A nanobody against ribosomal protein bL20

The target is bL20, a protein of the large ribosomal subunit of Mycoplasma mycoides subsp. mycoides SC. The site is a helical surface where hydrophobic side chains lie among charged ones, many of them arginines.

Target sequence: MARVKYGKVKVTRARRKRWIKLAKGYFGTKKSSYKKAHEQVIRSMAYAFIGRKERKRDFRSLWIVRINAAVRPEGLSYSTFMHGLKLANININRKMLSELAINNNEEFKKIVKQAKKALNK

Starting nanobody: QVQLQESGGGLVQPGGSLRLSCAASGFTFSRYAMSWVRQAPGEGREWVSDIFSSGRIKYYADSVKGRFTIARDNVKNTLYLLMDSLKSDDTAVYYCARADDSEDGDGSKVYWGQGTQVTVSS

A model of the two together, with the target as the first chain:
């Protein structure tokens, strides 16, 4: 479990800084202290958005590699395996499949067996 | 055509270190996440490590965490795996890999190199 760490902030300064952020919602102050906080918030939001799109694409690719490695010993390609799951009406997303392949191989093999049965019929 | 060429494997004693390289060509390397996967004799392929396209986010299998470091050079189109504190259990053929994203190759293609042999024995 990851350790959660809380920063120490003096009440007066922390309350004013929190108010700036909350009241503007990362937007629209013209005061010099508020202007610097506003600029940092805008930059952070743009960066986070770009990072989230990159992460989504990259995660999908990683999940596919992990699942492919796990099903190859069972005689399946990734695409054939996913097709078998559709035929078996098994609705498990790629993220959960990749986690099972890495962390619970026994359960993963059961799912592979079901997909194989569906592909043979 | 996507081409991946691994190198840097060899024979090393337990506790030793190696650096694997994967030269990539035929695609825009900087736009793809990359992975290392290994295959020990008589076993299936085992996922080892991942790195995001930007190089900022990295993941490791529990068996190698703290000993292996994945890295990439998006200018030289090269993926790396730095292996320290090697154990006999790390003996395997190591492959670099790339998958297509969800739109075009919805998992139908994973591109592998030919692999590089790593042997850890006293």
């Amino acid at each position: 479990m990851a350790r959660v760490k809380y920063g120490k902030v003096k009440v007066t300064r922390a309350r004013r800084k929190r108010w700036i952020k909350l009241a503007k919602g990362y937007f629209g102050t013209k005061k010099s202290s508020y202007k610097k906080a506003h600029e940092q918030v805008i930059r952070s939001m743009a960066y986070a958005f770009i990072g989230r799109k990159e992460r989504k694409r990259d995660f999908r690719s990683l999940w596919i590699v992990r699942i492919n490695a796990a099903v190859r010993p069972e005689g399946l390609s990734y695409s054939t395996f996913m097709h078998g799951l559709k035929l078996a009406n098994i609705n498990i997303n790629r993220k959960m499949l990749s986690e099972l392949a890495i962390n619970n191989n026994e359960e993963f093999k059961k799912i592979v067996k079901q997909a194989k049965k569906a592909l043979n019929k | 055509q996507v081409q991946l060429q691994e190198s840097g494997g060899g024979l090393v004693q337990p506790g030793g270190s190696l650096r694997l390289s994967c030269a990539a060509s035929g695609f825009t390397f900087s736009r793809y996440a990359m992975s290392w996967v290994r295959q020990a004799p008589g076993e299936g392929r085992e996922w080892v490590s991942d790195i995001f396209s930007s190089g900022r986010i990295k993941y490791y299998a529990d068996s190698v965490k703290g000993r292996f470091t994945i890295a990439r050079d998006n200018v030289k189109n090269t993926l790396y795996l730095l292996m320290d504190s090697l154990k006999s259990d790390d003996t395997a053929v190591y492959y670099c890999a790339r998958a297509d994203d969800s739109e075009d190759g919805d998992g139908s293609k994973v591109y592998w190199g030919q692999g590089t042999q790593v042997t850890v024995s006293s």

All structures and binding effects here come from computer modelling rather than measurement. Residues are numbered sequentially along each chain, not by an antibody scheme.

At the start, the binder's CDR2 residues F52 and Y59 rest on target F59 and L62, while its W47 and D50 hold target R66. Its CDR3 lies along the target from R57 to N68. Each step makes a few swaps in the running best.

Is G105D/D106Y/G107R, in CDR3, likely to harm binding? No, it is likely beneficial. Binder positions 105 and 106 previously had no lasting contact. Now D105 forms salt bridges with target R60 and R94 and hydrogen-bonds to Y78, while binder Y106 lies against target M82, H83 and K86. Position 107 still only grazes target S79. An acid between two arginines is a plausible source of the gain, though the swaps are not separated. All three carry forward.

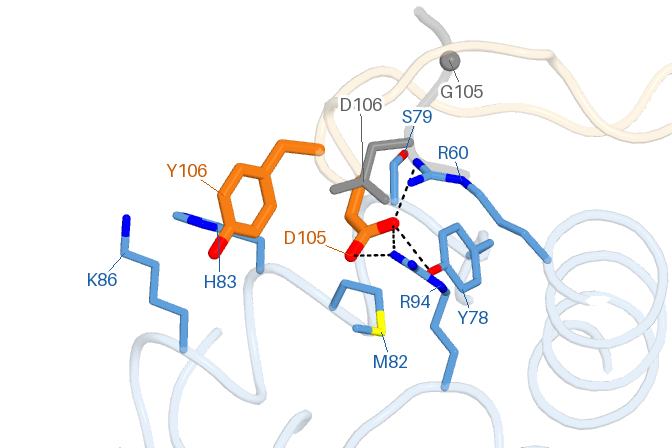
G105D and D106Y near target R60, Y78, M82, H83, K86 and R94, with the old binder overlaid on the new pose, old side chains gray, new ones orange and target residues blue. Dashes in these pictures mark polar contacts in a single prediction; the text follows the consensus of the predictions, so the two can differ.

What does F52L/Y106D/S108A do to target engagement? Probably little. In CDR2, leucine keeps target D58 and F59 but loses L62. Binder D106 trades the tyrosine's packing for a salt bridge to target K86, and A108 meets target Y78 as the serine did. A level result may hide offsetting effects, and the running best stays.

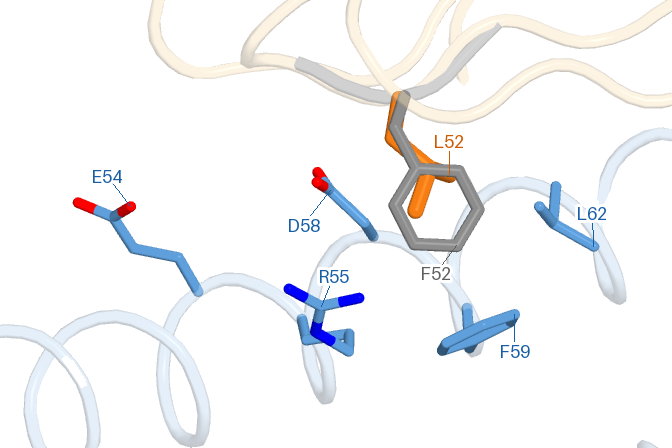
F52L beside target D58, F59 and L62.

Is predicted binding worse or better with S54E/Y59W/D105G? Slightly worse. In CDR2, binder E54 reaches target I50, and W59 spreads over target Y47, F59 and L62. But G105 gives up both salt bridges and the bond to target Y78 for a backbone hydrogen bond to S79. That loss may outweigh the added packing, and the swaps are dropped.

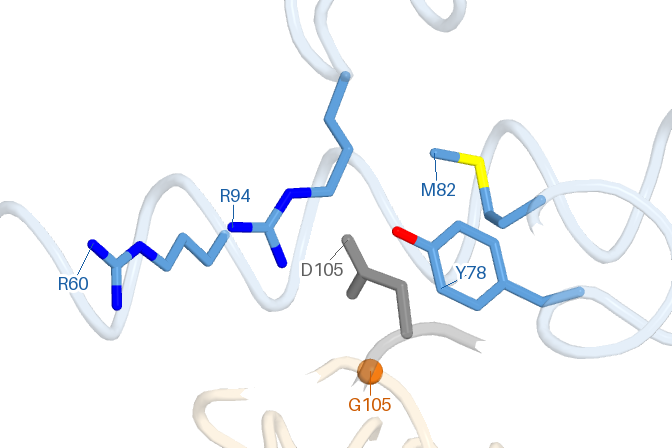
D105G among target R60, Y78, M82 and R94.

Could S54T/A99L cost the binder some of its grip? No, the modelled grip tightens slightly. In CDR3, L99 keeps alanine's contacts with target S61 and I64 and extends to R60, while binder T54 just brushes target E54. Binder A97 and V110 lose some packing, perhaps limiting the benefit. This becomes the running best.

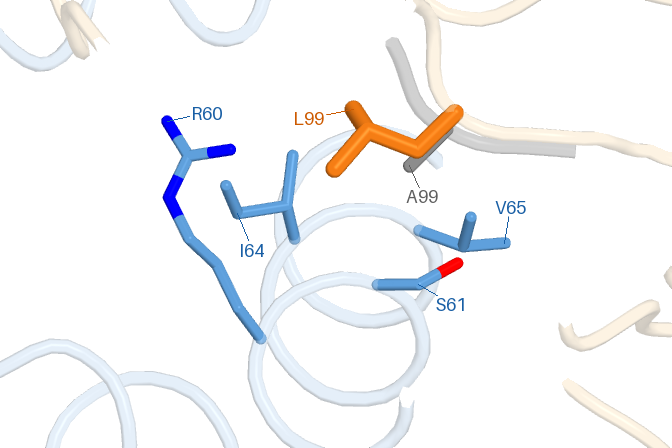
A99L beside target R60, S61, I64 and V65.

Is complex formation favoured or disfavoured by E103D/S108A? Strongly disfavoured, by prediction. Before these CDR3 swaps, the E103 backbone and S108 both hydrogen-bond to target R60. Afterwards the binder cannot be placed reliably, so there are no new contacts to explain the drop. The running best stands.

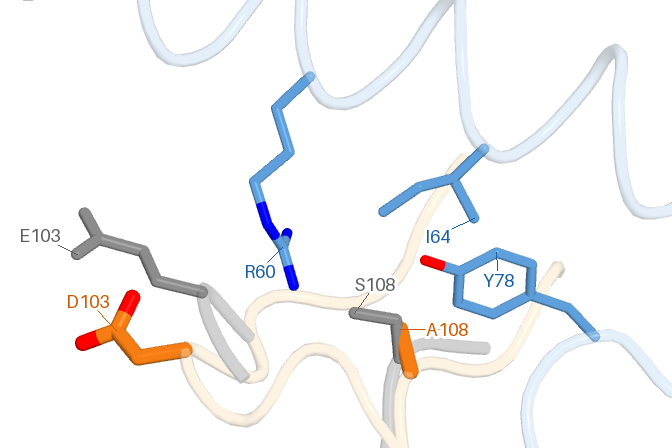
S108A and E103D with target R60, I64 and Y78.

Is F52L/D105P/V110L likely to be harmful to binding? Yes, likely very harmful. Proline removes the charge that paired with target R60 and R94 and constrains the loop. The leucines replace side chains that sat against target F59 and L62, and against V65 and N68. Again no dependable structure emerges, so the blame cannot be assigned, and nothing is kept.

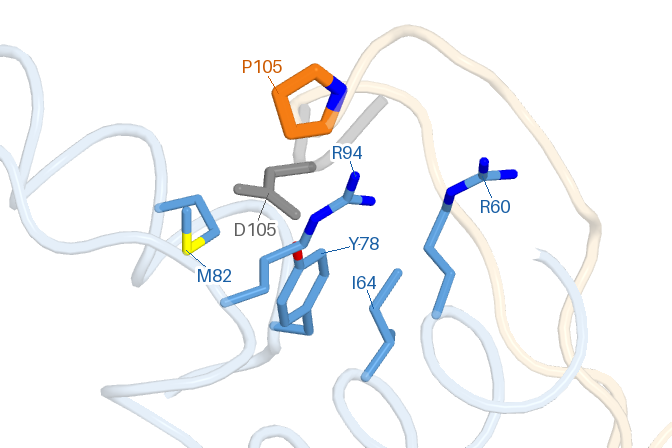
D105P with target R60, Y78, M82 and R94.

What should we expect of target engagement with T54S/L99A/E103D? Probably no change. Binder positions 54 and 99 revert, giving up their contacts with target E54 and R60. D103 only skims target R60, where E103 made a backbone hydrogen bond. The shorter acid seems tolerable in this setting, but the running best is unchanged.

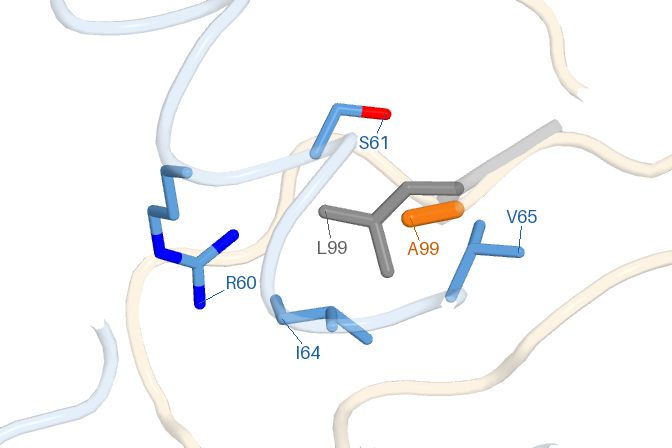
L99A beside target R60, S61 and I64.

Is binding worse or better with L99A/E103D/S108A? Neither, as modelled, so the running best remains. Binder D103 takes up a salt bridge with target R60, while binder A99, S102, D105 and A108 lose interactions with that arginine. Only L99A separates this variant from the damaging E103D/S108A, which suggests that the loop accepts that pair more easily with a small residue at 99.

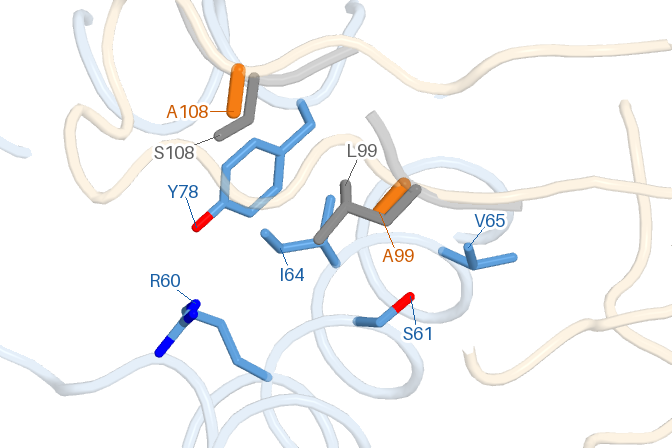
L99A and S108A with target R60, S61, I64 and Y78.

Could T54S/L99A/S108A loosen the binder's grip? No, the predicted grip tightens, and this becomes the running best. Binder A99 still meets target S61 and I64, and A108 stays against target Y78 without serine's hydrogen bond to R60. With 54 and 99 restored, S108A is the sole difference from the design of the first step, so it earns the credit over that design. Perhaps a methyl group suits the aromatic neighbour better than a polar side chain does.

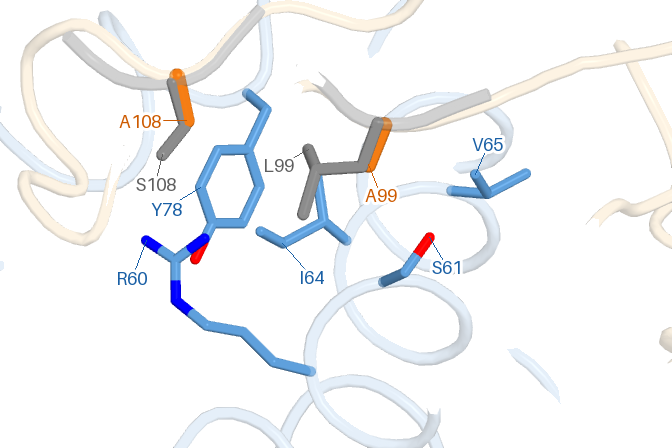
L99A and S108A near target R60, I64, V65 and Y78.

Does S102D/E103D/R107Y favour or disfavour complex formation? It is predicted to disfavour it heavily. Binder Y107 gains hydrogen bonds to target S79 and H83. However, positions 102 and 103 lose their backbone bonds to target R60, and binder D105 lets go of target Y78. The new contacts seem a poor trade for the loop's earlier arrangement, and the swaps are set aside.

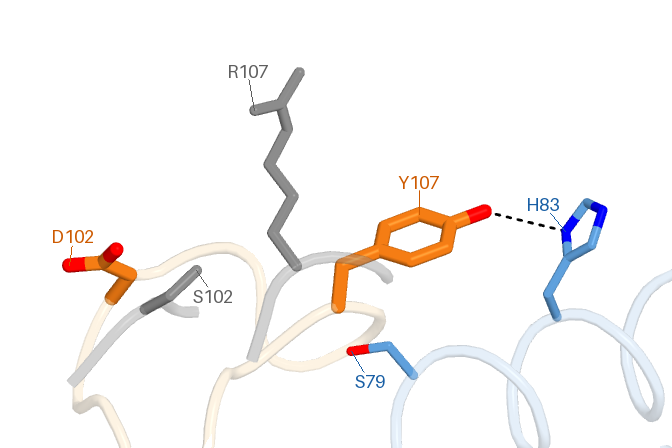
R107Y and S102D, shown with target S79 and H83.

Is R31D/F52S/D101Y likely to hurt binding? Yes, likely a great deal. In CDR1, D31 removes a like-charge pairing with target R57 but also loses the backbone bond to it. Binder Y101 gains contacts with target R57, D58 and S61, while S52 abandons the ring's packing against target R55, F59 and L62. The missing ring is a reasonable suspect, though not an isolated one. None of these carries forward.

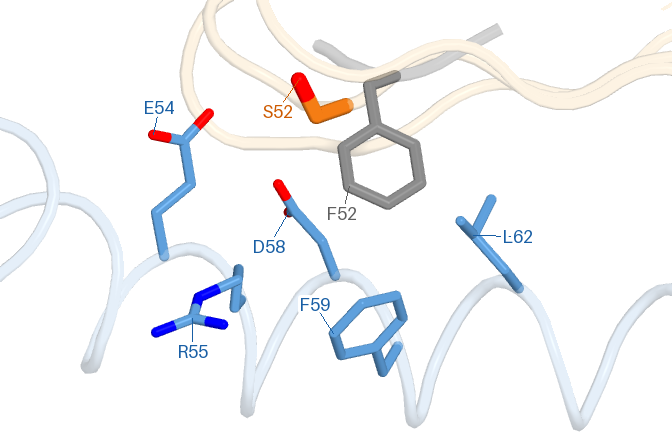
F52S beside target R55, D58, F59 and L62.

What follows for target engagement from A33Y/A97L? Probably weaker engagement. In CDR1, Y33 extends from target D58 to S61, L62 and V65, while L97 in CDR3 still meets only V65. Meanwhile binder S35, R45 and W47 lose packing against target V65, A69 and I102, respectively. The added bulk may shift how the binder sits, so the alanines stay.

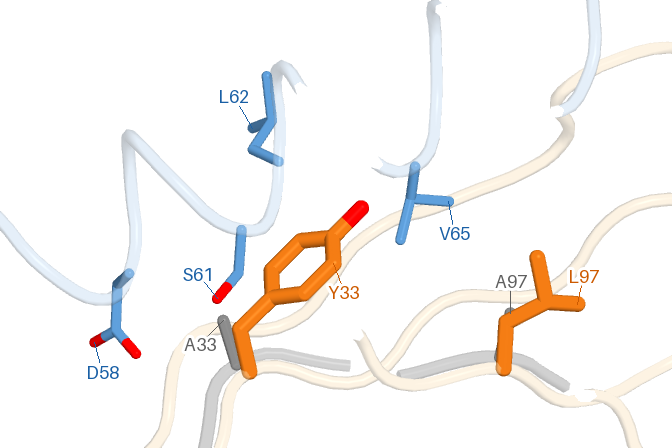
A33Y and A97L against target D58, S61, L62 and V65.

Is binding worse or better with F52D/Y106D? Far worse, in the prediction. Binder D52 puts a negative charge beside target D58, where a ring had covered hydrophobic surface. D106 again exchanges packing for a salt bridge to target K86. The earlier F52L/Y106D/S108A variant differs only in having leucine at 52 and fares much better, which points to the aspartate there. The running best holds.

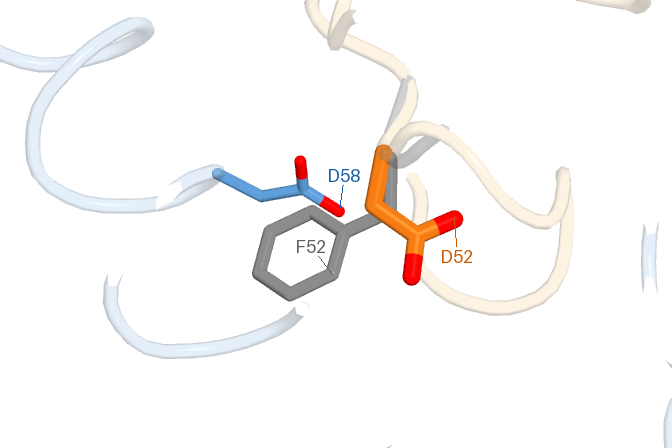
F52D beside target D58, with the old binder overlaid on the new pose.

Could E103D/Y106D/R107S cost the binder some grip? Yes, the computed grip loosens. Binder D103 loses the backbone bond to target R60. D106 touches target H83 and pairs with K86 but leaves M82, and position 107 remains marginal. The salt bridge apparently does not repay these losses, and the swaps are not adopted.

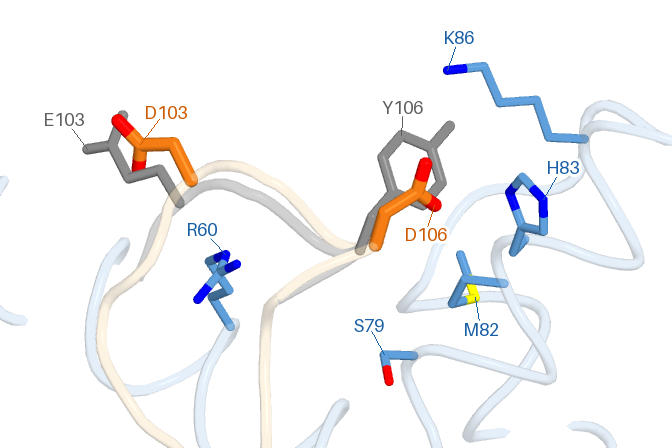
Y106D and E103D with target R60, M82, H83 and K86.

The best design overall is the one produced by T54S/L99A/S108A, which amounts to G105D/D106Y/G107R/S108A on the starting sequence. It is predicted to bind far better than the start, with moderate confidence in the modelled interface.

Final sequence: QVQLQESGGGLVQPGGSLRLSCAASGFTFSRYAMSWVRQAPGEGREWVSDIFSSGRIKYYADSVKGRFTIARDNVKNTLYLLMDSLKSDDTAVYYCARADDSEDDYRAKVYWGQGTQVTVSS

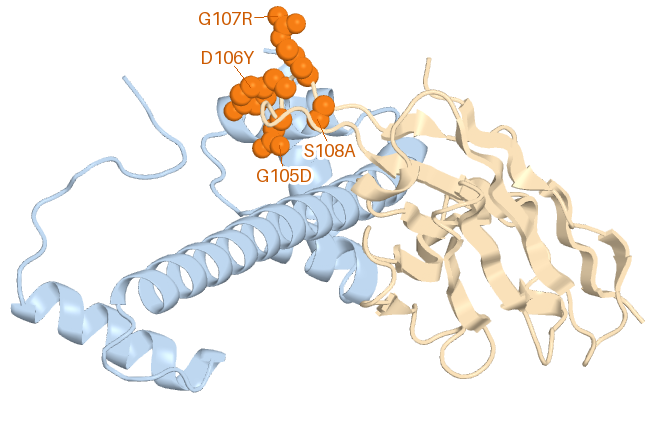
The whole final complex, with the target pale blue, the binder pale orange and side chains that differ from the start as orange spheres.

So what does this target want from a binder? In CDR3, the predictions favour an aspartate at 105 between target R60 and R94, a tyrosine at 106 across target M82, H83 and K86, and an alanine at 108 against target Y78, with the backbone of 102 and 103 holding target R60. In CDR2, they favour a hydrophobic side chain at 52, phenylalanine in the best design, over target F59 and L62, while binder W47 and D50 remain on target R66. They argue against an acid at 52 and, less cleanly because the swaps come in groups, against removing the acid at 105, enlarging 33 and 97 together, or buying new contacts at the expense of the loop's hold on target R60 and Y78.